# Shaping a nanobody against a diguanylate cyclase

Target, from a *Pseudoalteromonas espejiana* diguanylate cyclase: MECGDDLAIILIDIDHFKLFNDRYGHVEGDLCLYNVAQAIACTVSRTEDFVARYGGEEFVVLLPQTDKQGALFIAEHIQKAIEELQIPHADSFTGYLTLSMGINAINKDVECAQKDFIKAADSALYYSKRQGRNCLALS

Starting nanobody: QVQLVESGGGLVQPGGSLRLSCAASRSISDFLLMGWYRQAPGKERESVASHLGEDMKLYADSVKGRFTISRDNAKNTVYLQMNSLKPEDTAVYYCTTLDLRRLKLSWGQGTQVTVSS

Predicted starting complex, target first:
């Protein structure tokens, strides 16, 4: 019996990716996207989890049966996996490629429209970018 | 509970095309996610293509550029146009939905796609 099932979403954006492509070219950008996608997929490995790239440099992770704390744990592991790739990015503050992430989660006890569920994660992503990037934010 | 009816599978030669359809028993504008997973012999199910919310179309990297997801809200139907098919696309394709009331995936019965010369 599963009372109070949870669902989480993580929206992910590669920091300064337009600058990456401008400096290194689109072939290197495509390789970077591939490596980032692989690192995310390895971190988010349950069969029911949904991982996809959209908008060129954005990723979405949908996590059934996952609350905010579980989503935060996954997002932190994604961040560490990207740090371990050590992809050089001369126009990044750290000198390396980084991600910004926005997280939202709900349970069956919370009535929520589709647009509000996704928008909360998108607003958190926007906030993480305004905080200086290379971070994550919860809604 | 939603009922999902898939159609359009079949046998096709490499390089060929198929169009899958999935009709839902209720308004598809109610689903957070509606799209397609597939399961090849001996492999786990994987996501293929989905609508997420109103505006997002999402594709697995292995099908991007070859497959196109679309929907017709008036018919409560989601489509998967599959072009340039490869033997690696051989699988049972499942229509899949997620709504915010259930918070877990619902599945159709699946339709077989076989790409073979």
């Amino acid at each position: 019996m599963e009372c109070g099932d949870d669902l989480a979403i993580i929206l992910i954006d590669i920091d300064h990716f337009k600058l990456f492509n401008d400096r290194y070219g689109h072939v290197e950008g495509d390789l970077c996207l591939y490596n980032v996608a692989q690192a995310i997929a390895c971190t988010v490995s349950r069969t029911e989890d949904f991982v996809a790239r959209y908008g060129g440099e954005e990723f979405v992770v949908l996590l059934p049966q996952t609350d905010k704390q579980g989503a935060l744990f996954i997002a932190e592991h994604i961040q560490k996996a990207i740090e371990e790739l050590q992809i050089p990015h001369a126009d990044s503050f750290t000198g390396y490629l980084t991600l910004s992430m926005g997280i939202n989660a709900i349970n069956k006890d919370v009535e929520c429209a589709q647009k509000d569920f996704i928008k909360a994660a998108d607003s958190a992503l926007y906030y993480s970018k305004r905080q200086g990037r290379n971070c994550l934010a919860l809604s | 509970q939603v009922q999902l009816v898939e159609s359009g599978g079949g046998l096709v030669q490499p390089g060929g095309s198929l169009r899958l359809s999935c009709a839902a028993s209720r308004s598809i504008s109610d689903f957070l996610l509606m799209g397609w997973y597939r399961q090849a012999p001996g492999k786990e199910r994987e996501s293929v293509a989905s609508h997420l919310g109103e505006d997002m179309k999402l594709y697995a990297d292995s099908v991007k550029g070859r497959f196109t997801i679309s929907r017709d809200n008036a018919k409560n139907t989601v489509y998967l146009q599959m072009n340039s098919l490869k033997p690696e696309d051989t699988a049972v394709y499942y229509c899949t939905t997620l709504d915010l009331r259930r918070l877990k995936l619902s599945w159709g019965q699946g339709t077989q796609v076989t790409v073979s010369s």

The site is largely hydrophobic: target strand residues L7, F50, V60 and L62, with Y54 in a loop and Q114, F117 and I118 on a helix. The binder's CDR1 meets the helix, CDR2 covers target F50 and Y54, and CDR3 reaches target L7 and I106. Numbering runs sequentially along each chain, not by an antibody scheme.

All structures and outcomes here are computed; none is measured. Each mutant is built on, and compared with, the best design so far, the incumbent.

## 1. M56I/L98I/L100F/K104R

What does M56I/L98I/L100F/K104R do to binding?

Prediction: It strengthens binding, and this mutant becomes the incumbent. In CDR3, F100 keeps leucine's contacts with target C112, A113, Q114 and F117 and adds I106. Binder R104 reaches target Q65, where lysine had no steady partner. Meanwhile I56 loses target I118, and I98 only grazes target L7 and L62. The larger ring may help, but no swap can be credited alone.

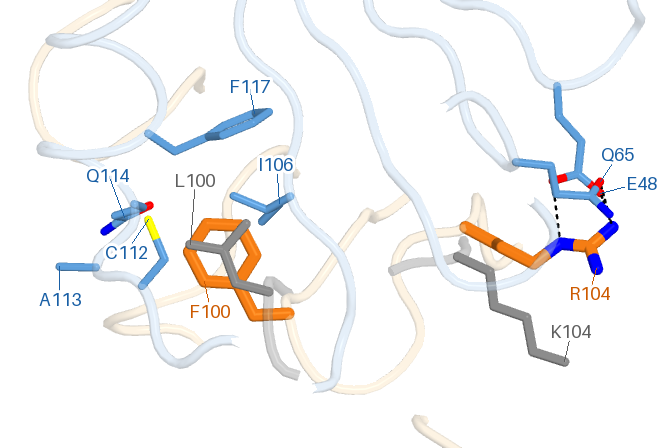
L100F and K104R near target Q65, I106 and F117, with old side chains gray, new ones orange and target residues blue. Here and below, any dashes link polar atoms that lie close in one sampled model; the text counts only contacts that most of the models share.

## 2. L32I

Does L32I do anything to binding at all?

Prediction: Not really, it's neutral, and the incumbent stays. This CDR1 side chain trades target L62 for Q114 while holding F117 and I118, so the two isomers seem to serve similarly.

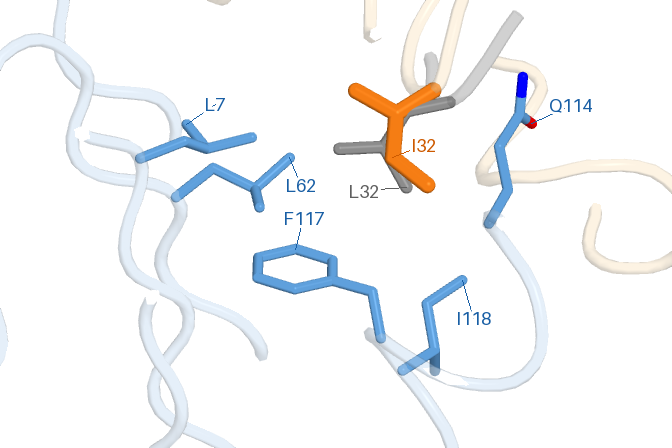
L32I beside target L62, Q114, F117 and I118.

## 3. D30Y/F31A/L32I/R104K

Does the nanobody bind the target better with D30Y/F31A/L32I/R104K?

Prediction: No, about the same, so these swaps are dropped. CDR1 positions 30 and 31 only brush target Q114 before and after, suggesting that their side chains matter little. Binder I32 keeps target F117 and exchanges L62 and I118 for L7, while position 104 shifts from target Q65 to P64.

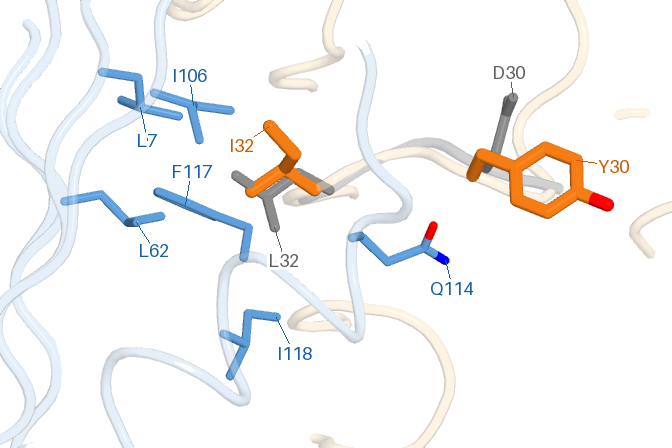
L32I and D30Y with target L7, Q114 and F117.

## 4. L32M

What does L32M do to binding?

Prediction: It weakens binding, and leucine stays. Methionine retains target F117 but gives up L62 and I118 for L7 and Q114. That exchange alone does not explain the loss; a flexible, unbranched chain may cost more to hold in place.

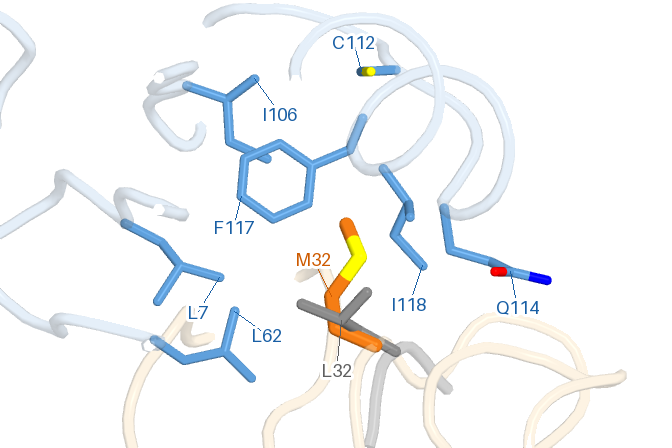
L32M among target L7, L62, Q114, F117 and I118.

## 5. L58V

Does L58V affect binding at all?

Prediction: Yes, it weakens it, and the incumbent stands. In CDR2, leucine lies against target F50, A52 and Y54. Valine keeps the last two but, one carbon shorter, apparently cannot reach the F50 ring.

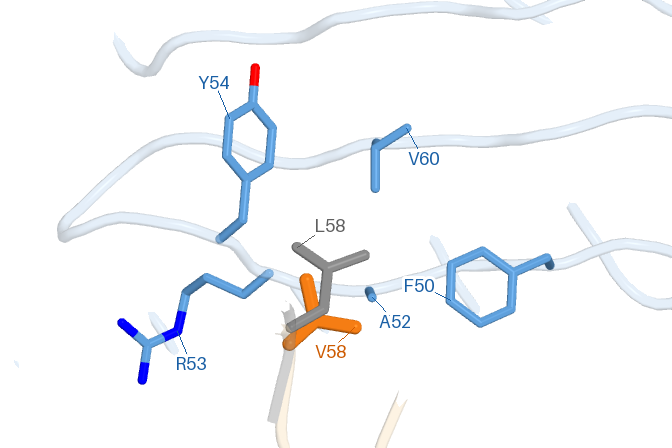
L58V beside target F50, A52 and Y54.

## 6. L32S

Does the nanobody bind better with L32S?

Prediction: No, far worse, and the swap is discarded. The mutant cannot be placed reliably on the target, so its contacts are unknown. A small polar serine is probably a poor substitute for leucine against hydrophobic target L62, F117 and I118.

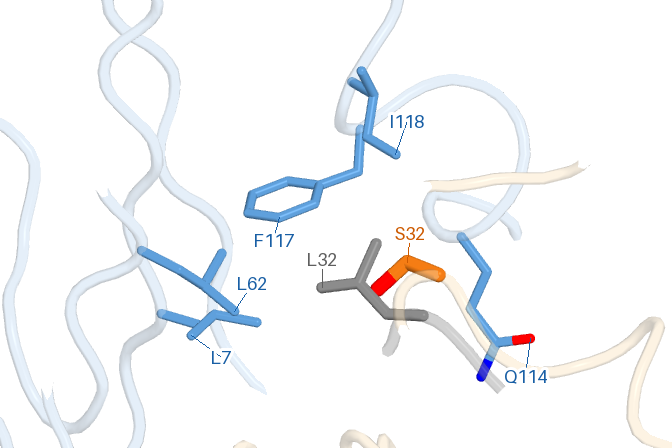
L32S with target L62, F117 and I118.

## 7. L32V

What does L32V do to binding?

Prediction: Nothing notable; binding holds steady and the incumbent remains. Valine keeps target L62 and F117 and trades I118 for L7, while binder S50 loses target F50. A smaller branched hydrophobe appears sufficient here.

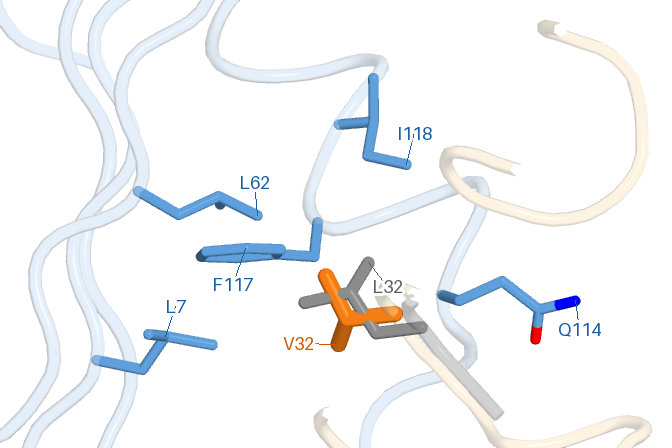
L32V among target L7, L62, F117 and I118.

## 8. L105R

Does L105R do anything to binding at all?

Prediction: Yes, it strengthens it, giving a new incumbent. Leucine at this CDR3 position simply rests on target E48. Arginine keeps that contact, reaches target F50 and hydrogen-bonds to the backbone of E48 and D49. Loop carbonyls suit a long hydrogen-bond donor, which plausibly explains the gain. Elsewhere, binder L32, L52 and F100 pick up target Q114, Y54 and L7, respectively.

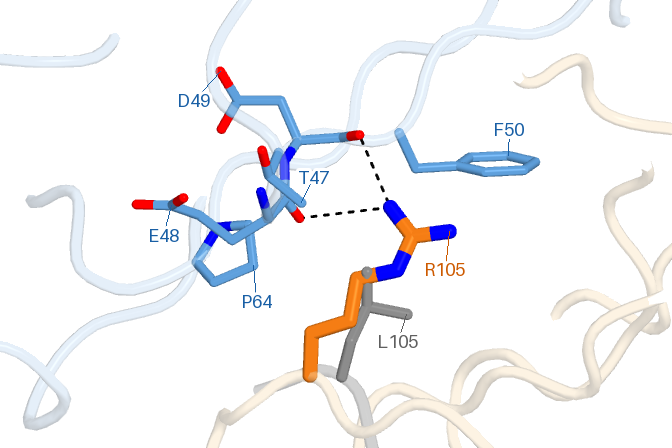
L105R beside target E48, D49 and F50.

## 9. I56W/L58F/L103Q/R105A

Does the nanobody bind better with I56W/L58F/L103Q/R105A?

Prediction: No, far worse, and nothing carries forward. The CDR2 aromatics touch more surface: W56 adds target L11 and I118, and F58 adds target A52 and V60. Binder Q103 hydrogen-bonds to the backbone of target D5 and D6 but leaves I106 and K108. Binder A105 loses arginine's hydrogen bonds, a possible cause that this mutant does not isolate. More contacts need not mean a better fit.

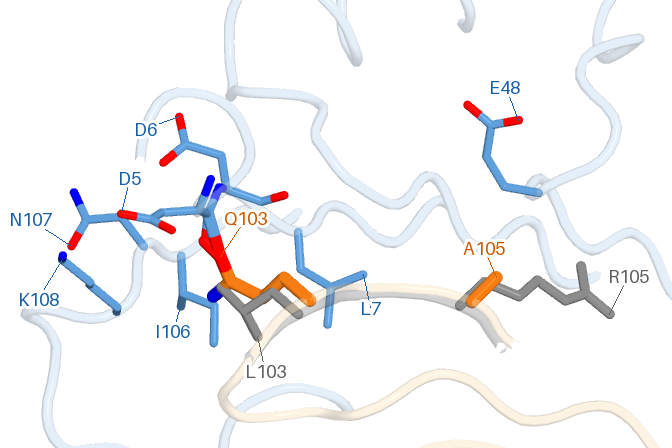
L103Q and R105A with target D5, D6, E48 and I106.

## 10. L32I

What does L32I do to binding now that the binder carries R105?

Prediction: Again nothing notable, so leucine stays. Isoleucine holds target Q114 and I118 but loses L62 and F117, and binder L103 slips off target K108. Position 32 seems to tolerate some change of partners.

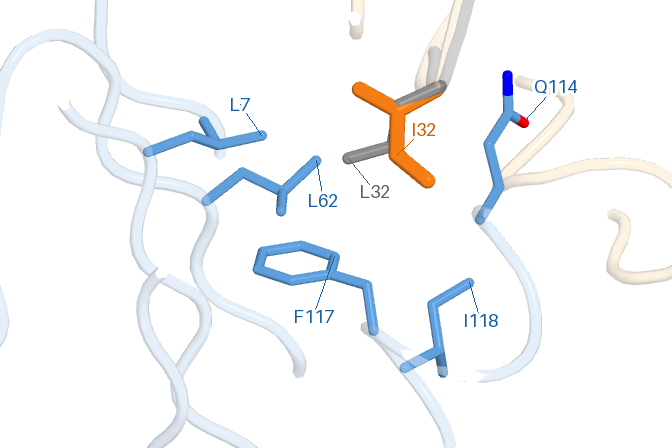
L32I near target L62, Q114, F117 and I118.

## 11. L32P

Does L32P affect binding at all?

Prediction: Yes, it weakens it greatly, and the incumbent stands. Leucine's packing against target L62, Q114, F117 and I118 dwindles to glancing contact with L7 and Q114. Binder F100 also loses target L7. Proline probably underfills the space and may distort CDR1.

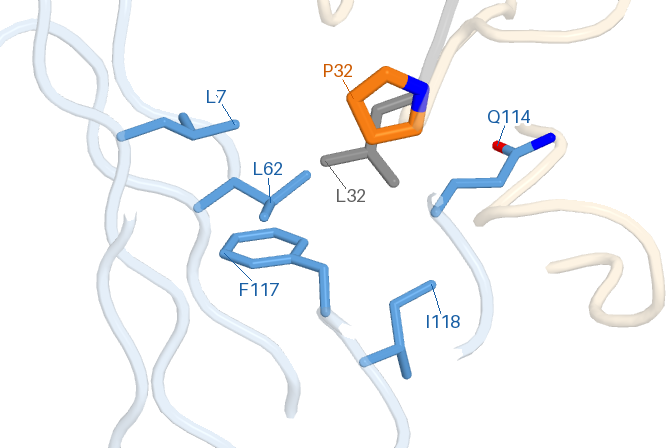
L32P with target L7, L62, Q114 and F117.

## 12. R105K

Does the nanobody bind better with R105K?

Prediction: No, about the same, so arginine stays. Lysine still touches target E48 and bonds to the D49 backbone, but loses the E48 hydrogen bond and the F50 contact. Two gains may compensate: a backbone hydrogen bond between binder D30 and target Q114, and a salt bridge between binder R104 and target D5.

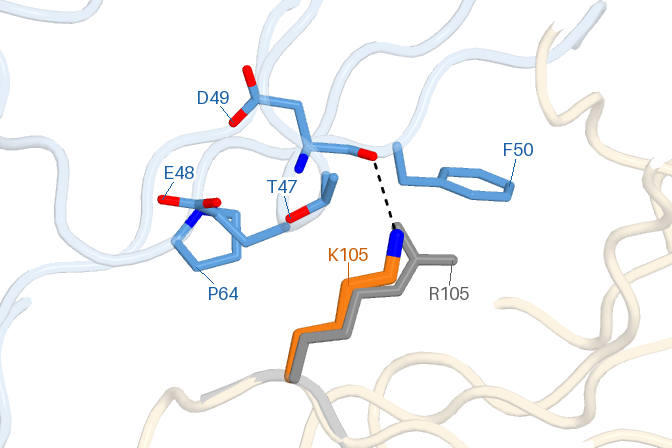
R105K beside target E48, D49 and F50.

## 13. L52H

What does L52H do to binding?

Prediction: It weakens binding sharply, and the swap is dropped. This CDR2 leucine sits against target Y54 and I118, whereas histidine meets F50 instead. Binder L58 loses target F50, and binder L103 loses target K108. A polar ring likely suits this hydrophobic patch poorly.

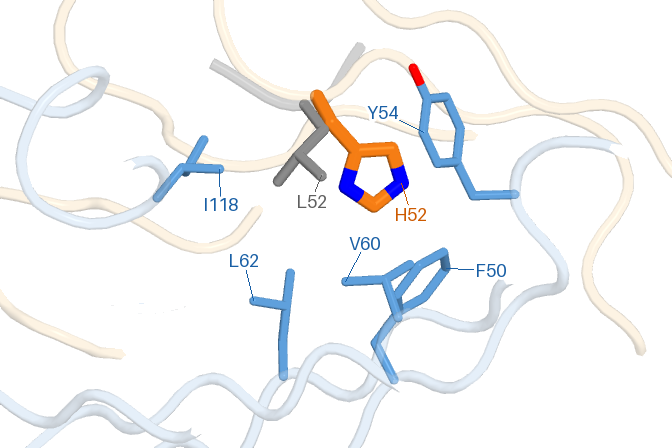
L52H among target F50, Y54 and I118.

## 14. D30N/I56F/F100T/L103Y

Does D30N/I56F/F100T/L103Y do anything to binding?

Prediction: Yes, it weakens it greatly, and the incumbent remains. Binder T100 keeps only target Q114 from phenylalanine's broad footprint. Binder Y103 trades target D6, N107 and K108 for D5, binder F56 stays on target Y54, and binder N30 has no stable partner. Losing the ring at 100 is a likely contributor, though the swaps cannot be separated.

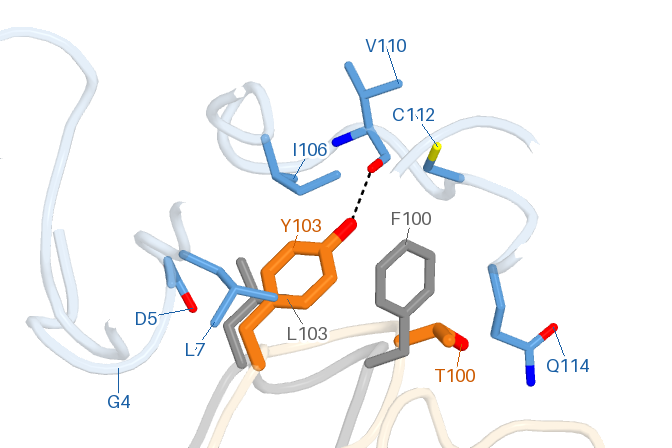
L103Y and F100T with target D5, L7, I106 and Q114.

## 15. L103G

Does the nanobody bind better with L103G?

Prediction: Yes, better, and this mutant becomes the incumbent. Leucine's contacts with target D6, L7, I106, N107 and K108 give way to hydrogen bonds between the glycine backbone and target Q65, including its backbone. Binder L52 and I98 gain target L62 and P64, respectively, while binder F100 loses target L7. Glycine's flexibility may let CDR3 settle into a more favorable shape.

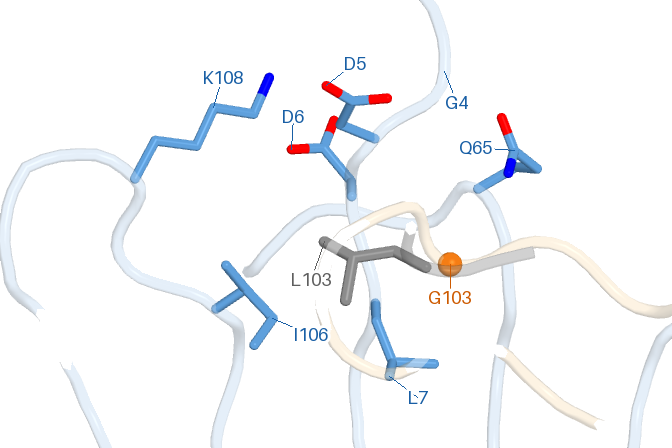
L103G with target D6, L7, Q65 and I106.

## The final design

Mutant 15 is the overall best, carrying M56I/L98I/L100F/L103G/K104R/L105R. It is predicted to bind far better than the starting nanobody, with a confidently modelled interface.

Final sequence: QVQLVESGGGLVQPGGSLRLSCAASRSISDFLLMGWYRQAPGKERESVASHLGEDIKLYADSVKGRFTISRDNAKNTVYLQMNSLKPEDTAVYYCTTIDFRRGRRSWGQGTQVTVSS

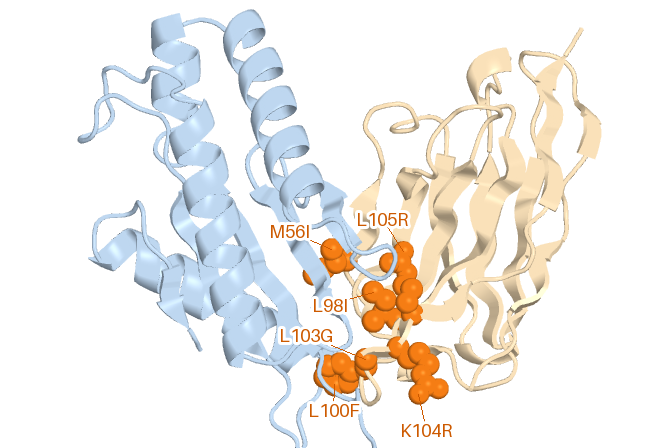
The final complex, with the target pale blue, the binder pale orange and side chains that differ from the start as orange spheres.

## What this target wants

The predictions favor a hydrophobic center edged by hydrogen bonds. Binder position 32 suits a branched aliphatic residue (leucine, isoleucine or valine) facing the target helix. Leucines at 52 and 58 cover the patch around target F50, Y54 and I118. Phenylalanine at 100 spans target I106 to F117, although it is never tested alone.

At the edge, they favor glycine at binder 103, whose backbone meets target Q65, and arginine or lysine at 105 to reach the target's E48–D49 backbone.

The swaps to avoid, on predicted binding, are serine, proline and, less severely, methionine at 32, along with histidine at 52 and valine at 58. Shrinking binder F100 or R105 also looks risky, though that evidence comes only from combined swaps.